The target is a DUF4367 domain-containing protein from Ruminococcus sp. AM43-6: MFASSNDNNTDVWNVHGDVPADDLTDAFVCCEPTYIPNGFAEQDRIQEETMLIIDYSSNNEFIEYTQSSILTNNQIDTQNRTTEKVSINDNDALLSYDAYTSTIVWTDGRYSYTITGDLCKSDIIKMADSVNSTK

We start from this 88-residue minibinder: QRDRFLKLLEPRKGIEVEVERISENRYIVRLTNTNTGKYLLLQIRLGAKSDFVRMFVISDNFETAAYDLFDEDRAAEFLREFLKKLSQ

The site lies mostly on the target's strands. It has an acidic patch at D44, D55 and E64, a nonpolar patch at I46, M51 and I53, and a stretch from N73 to D77 whose backbone pairs with the binder's fifth strand. Every structure and binding change we discuss is computed by a model, not measured.

We begin with A65S+R74Y. Binder A65, on the fifth strand, grazes target T72 and N73, while R74, on the second helix, brushes target N8 to T10. Should the binder carry both edits, its predicted affinity holds about steady. Y74 hydrogen-bonds to the target's T10 backbone and meets V12 and D77, but binder F78 leaves target Q75, so gains may offset losses. We keep the starting design.

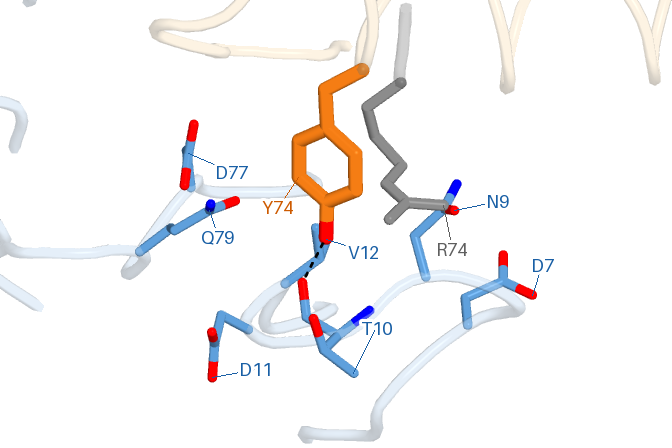
Binder R74Y near target T10, V12 and D77, with the old side chain gray, the new one orange and target residues blue. In every panel, a dashed line is a polar contact in that particular model; only those that persist from model to model count as bonds in the text.

Now consider F52T, in a binder loop where the ring rests against target F62 and T116. This worsens predicted binding, and the model cannot place the binder reliably. Threonine is probably too small to cover that surface.

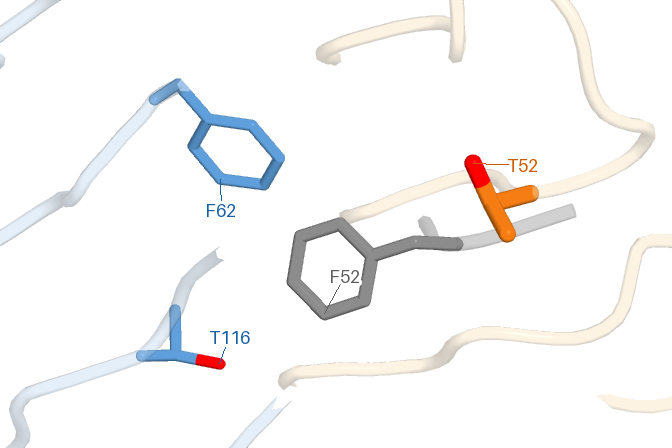
Binder F52T with target F62 and T116.

Next comes R26A+R74Q. On the binder's second strand, R26 forms salt bridges with target D44, D55 and E64, while R74 makes only glancing contact. The pair greatly weakens modelled binding, leaving no dependable arrangement. Lost charge pairing at 26 is the likelier cause, though the edits are not separated.

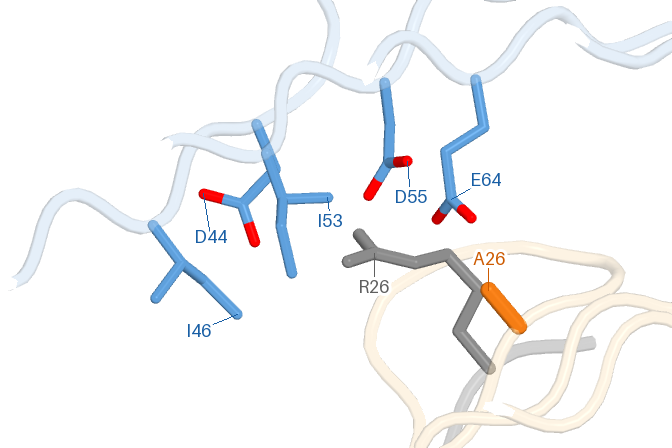
Binder R26A with target D44, D55 and E64.

Binder A66 pairs through its backbone with target N73 and Q75. In the A66I variant, predicted recognition of the target improves. Isoleucine keeps those hydrogen bonds and adds side-chain contact with target T66 and T72, plausibly filling space beside the paired strands. Elsewhere, binder R45 and K49 gain salt bridges to target E64 and E61. This becomes the current lead.

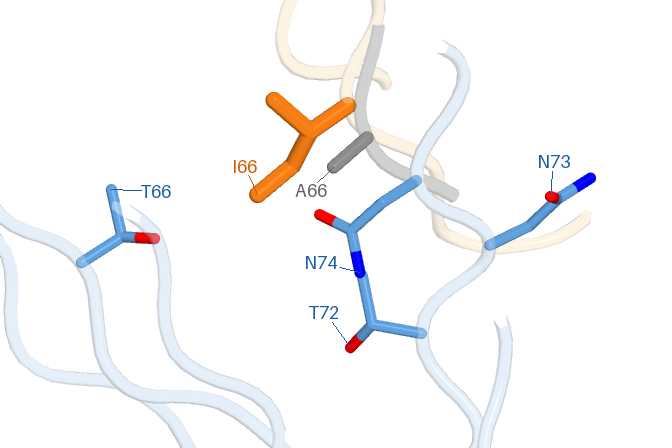
Binder A66I with target T66, T72 and N73.

We turn to F52W+R54M. Binder F52 covers target F62 and T116, while R54, on the fourth strand, makes a salt bridge with target E64 and hydrogen bonds to T114 and T116. With both edits, expected affinity falls sharply. The binder shifts, W52 retains only target F62, and binder I66 loses its backbone bond to N73. Methionine touches the area but cannot replace arginine's polar bonds, which may explain much of the loss.

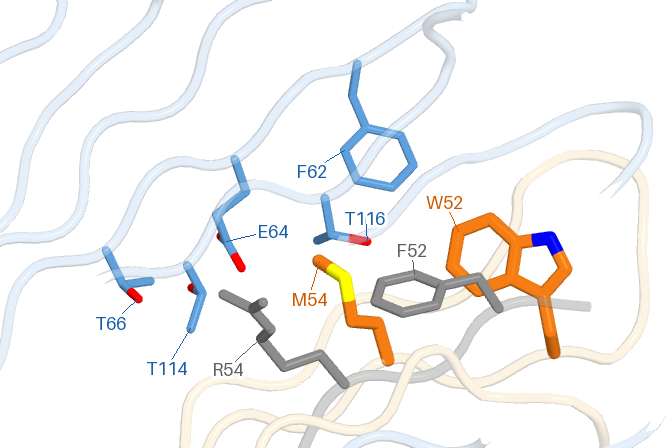
Binder F52W+R54M with target F62, E64, T114 and T116.

Consider R54F alone, replacing the same arginine between target E64, T114 and T116. Predicted binding is far worse, with no trustworthy placement. A phenyl ring has neither charge nor hydrogen-bond donors, which this polar spot appears to need.

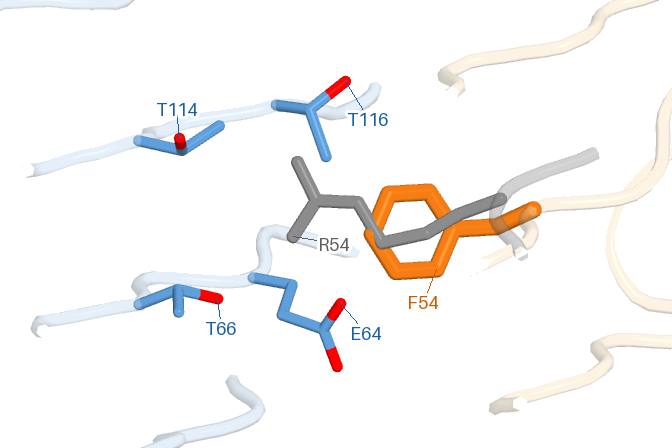
Binder R54F with target E64, T114 and T116.

Further along that strand, binder F56 lies against target M51 and I53. F56L weakens binding in the model. Leucine keeps M51 but no longer reaches I53, suggesting that size matters here as well as nonpolar character.

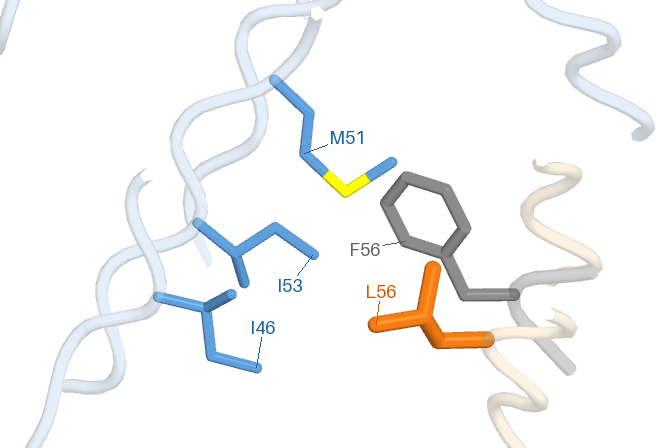
Binder F56L with target I46, M51 and I53.

In the current lead, binder R26 pairs with target D44 and D55. In the R26T variant, computed recognition is much poorer. Threonine makes no lasting contact, and binder R54 loses its bonds to target T114 and T116. This isolates position 26, where a long, positive side chain seems necessary.

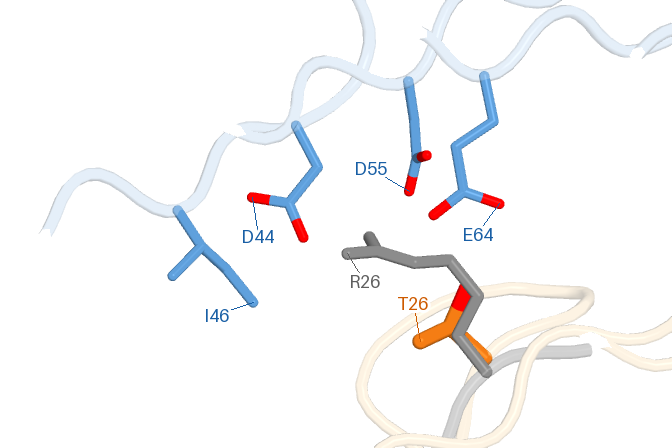
Binder R26T with target D44, D55 and E64.

The next round is R45Y+F70D. Binder R45, on the third strand, bridges target D55 and E64 and touches F62, while loop residue F70 leans on target D77 and R81. Should the binder carry these, its predicted affinity falls. It shifts position, and Y45 keeps F62 but loses the salt bridges. D70 makes a backbone hydrogen bond to target D77, yet brings like charges together. Either edit could be responsible.

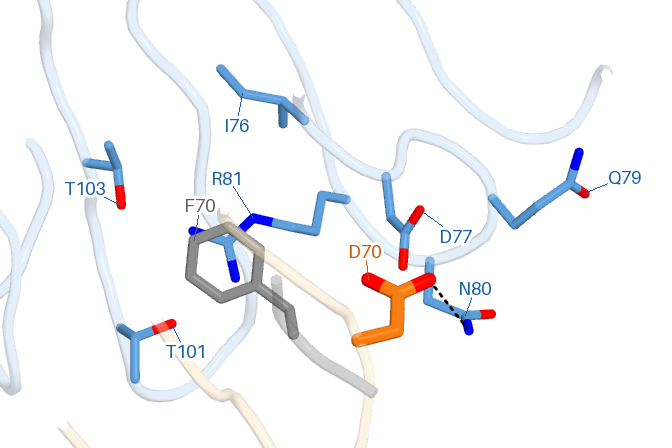
Binder F70D with target D77 and R81.

Now consider R54Y, again at the arginine that engages target E64, T114 and T116. It greatly worsens predicted binding, and no convincing complex emerges. Tyrosine can donate a hydrogen bond, but that seems no substitute for arginine's charge and flexible reach.

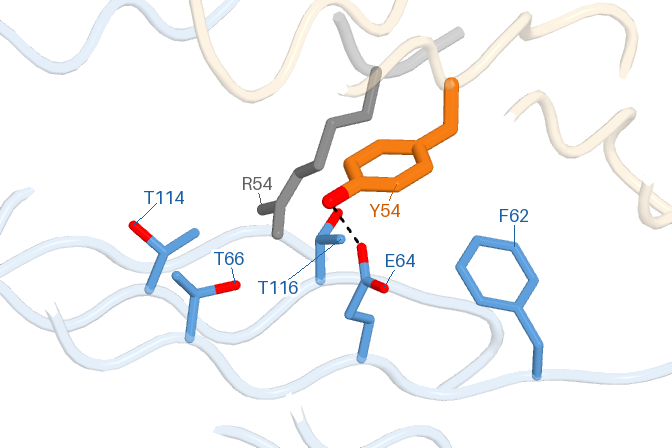
Binder R54Y with target E64, T114 and T116.

We move to A65H+R74Y. In the current lead, binder A65 touches target N73, and R74 forms a salt bridge with target D77. Together the edits weaken modelled binding. H65 gains a hydrogen bond to N73, but Y74 gives up the salt bridge and merely skims target Q79. Lost charge or extra bulk at 65 could each contribute.

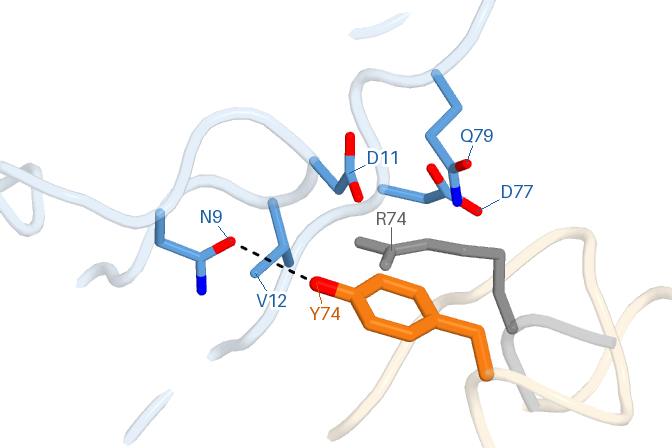
Binder R74Y with target D77 and Q79.

Back on the third strand, binder R45 contacts target D55, F62 and E64. In the R45P variant, predicted recognition is far poorer, and the binder's position becomes uncertain. Proline removes the charge and a backbone hydrogen-bond donor, so it may also damage the strand itself.

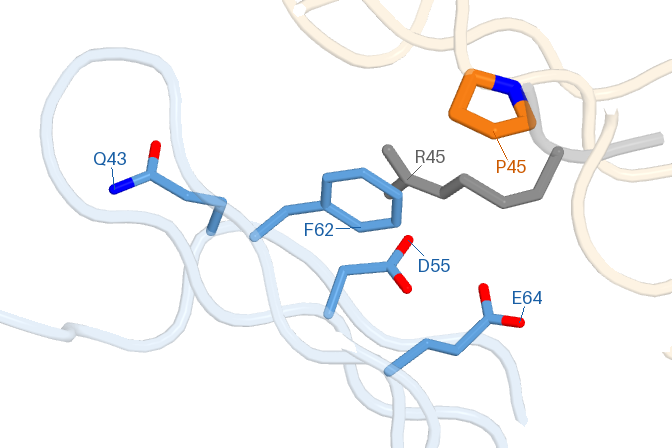
Binder R45P with target D55, F62 and E64.

Next is Y67F+D68L+F70L+R74M. Binder Y67 lies on target Q75, while D68 pairs with the target backbone at Q75 and D77 and hydrogen-bonds to T103 and T116. Binder F70 and R74 both meet target D77. With this set, expected affinity drops steeply, and the model settles on no clear complex. Removing the polar groups at 68 and 74 is a plausible cause, but we cannot apportion blame.

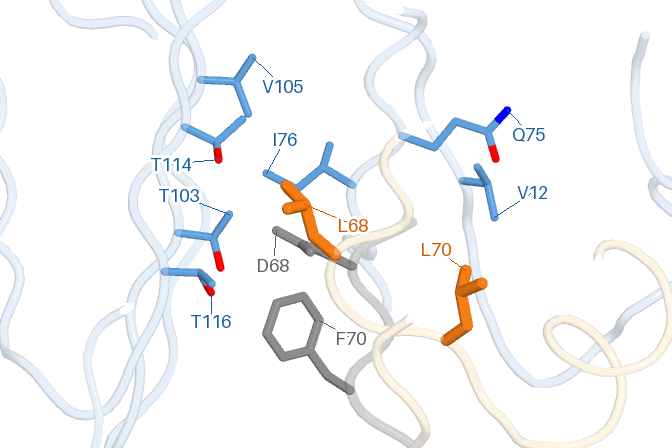
Binder D68L and F70L with target Q75, I76, T103 and T116.

Consider R26D+I66A, which changes the binder arginine facing target D44 and D55 and the isoleucine against target T66 and T72. Predicted binding is much worse, with no reliable placement. Aspartate probably repels the acidic patch, while alanine undoes the earlier gain at 66.

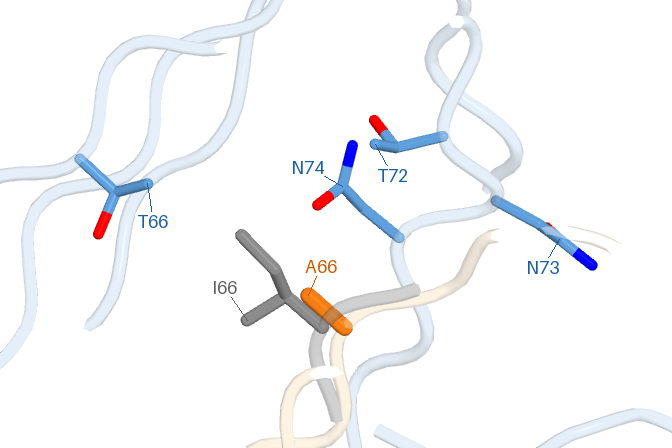
Binder I66A with target T66, T72 and N73.

Then comes I66S+Y67H+F70I+R74H. These binder positions run alongside the target, with I66 at its T66 and T72, Y67 at Q75, and F70 and R74 at D77. The combination greatly weakens computed binding and leaves the arrangement unresolved. Reduced packing and lost charge may both matter, but no edit is isolated.

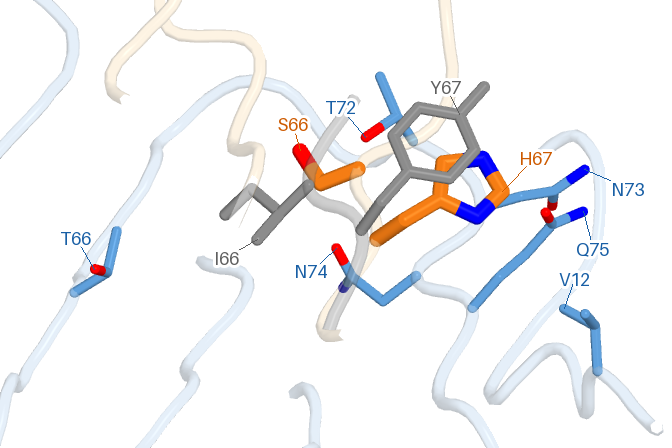
Binder I66S and Y67H with target T66, T72 and Q75.

Binder E81, on the second helix, has no persistent contact with the target. In the E81L variant, predicted recognition roughly equals that of the current lead. Leucine makes no lasting contact either, so the position probably lies outside the interface. We keep the glutamate.

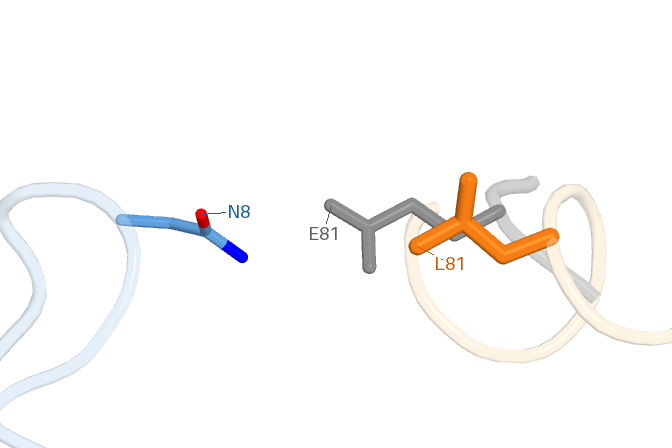
Binder E81L with target N8.

Now we take Q43F+F78V. Binder Q43, on the third strand, only grazes target I46 and I53, while F78, on the second helix, touches target V12. Should the binder carry both, its predicted affinity rises. F43 settles against target I46, M51 and I53, and V78 loses contact. Covering the nonpolar patch is the likely benefit, though neither edit is tested alone. Both enter the current lead.

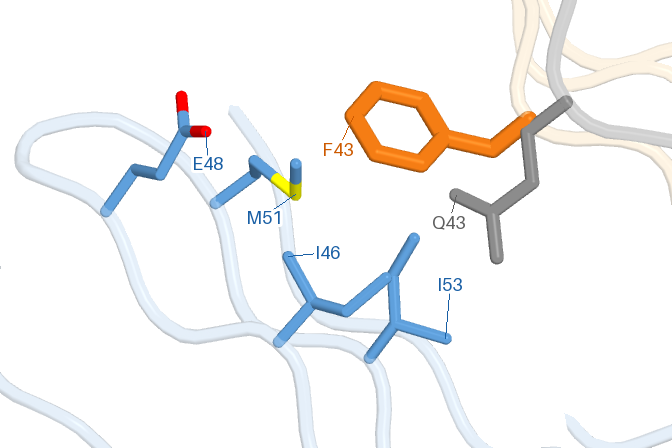
Binder Q43F with target I46, M51 and I53.

Consider D60E+A65L. Binder D60 sits in a loop without steady target contact, and A65 brushes target T72 and N73. The pair greatly worsens predicted binding. E60 stays clear, L65 presses on target N73, and binder T64 loses a hydrogen bond to target T72. Leucine may crowd the strand pairing, but these small contact changes hardly explain so large a drop.

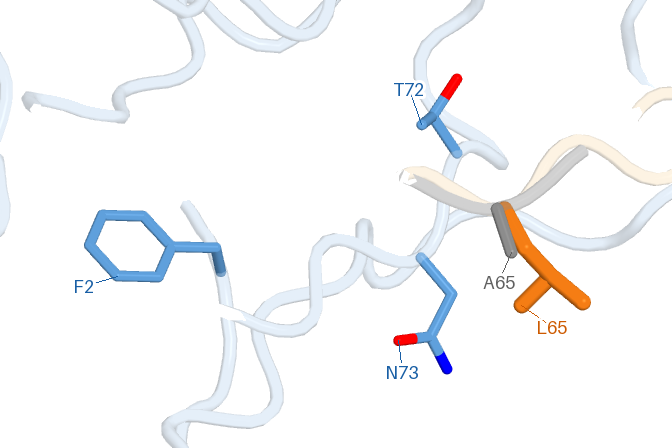
Binder A65L with target T72 and N73.

We come to D60E+E63L+Y67L+R74K. In the current lead, binder D60, E63 and R74 make no sustained target contact, and Y67 rests on target Q75. This set strengthens modelled binding and is carried forward. K74 forms a salt bridge with target D77 and a hydrogen bond to Q79, L67 keeps Q75, and E60 and L63 stay clear. Lysine offers the most visible explanation, without being isolated. Because D60E is tolerated here, A65L looks the likelier problem in the previous round.

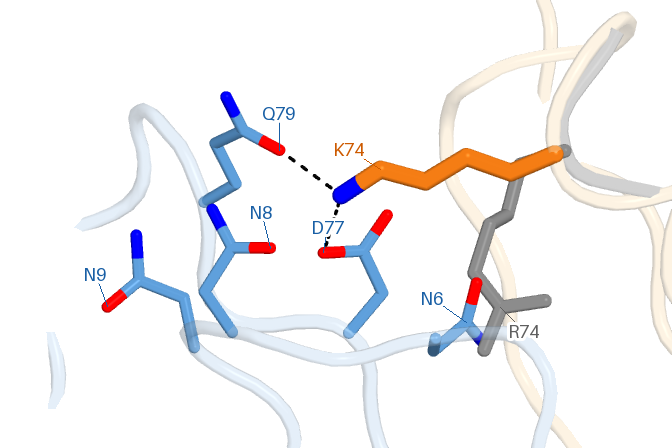
Binder R74K with target D77 and Q79.

That gives the best design overall, carrying Q43F+D60E+E63L+A66I+Y67L+R74K+F78V: QRDRFLKLLEPRKGIEVEVERISENRYIVRLTNTNTGKYLLLFIRLGAKSDFVRMFVISENFLTAILDLFDEDKAAEVLREFLKKLSQ

It is predicted to bind far better than the starting design, and the model is confident in its interface.

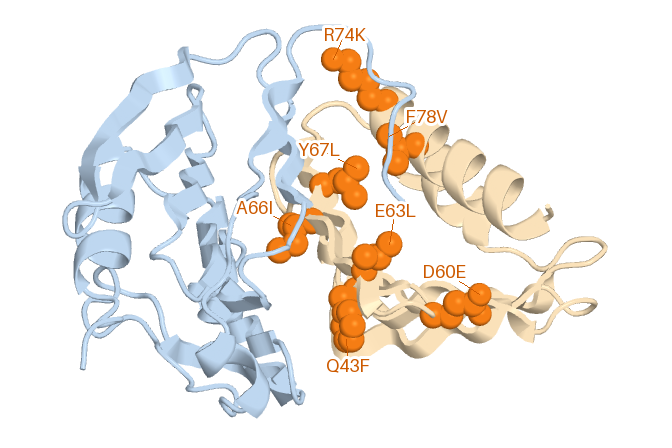
The final complex, with the target pale blue, the binder pale orange and side chains that differ from the start as orange spheres.

So what does this target want? The predictions favor long, positive side chains facing its acidic patch: binder R26 toward target D44 and D55, R45 toward D55 and E64, and R54 between E64, T114 and T116. They favor phenylalanine at binder 52 against target F62, and at 43 and 56 over target I46, M51 and I53.

They also favor intact strand pairing through binder 64, 66 and 68, with isoleucine at 66 for packing and, tentatively, a small residue at 65. Binder D68, F70 and K74 suit the polar surface around target T103 and D77, although that evidence comes only from combined edits.

The predictions argue against neutral or acidic replacements for those arginines, proline at 45 and smaller side chains at 52 or 56. Less directly, they warn against bulk at 65 and a negative charge beside target D77.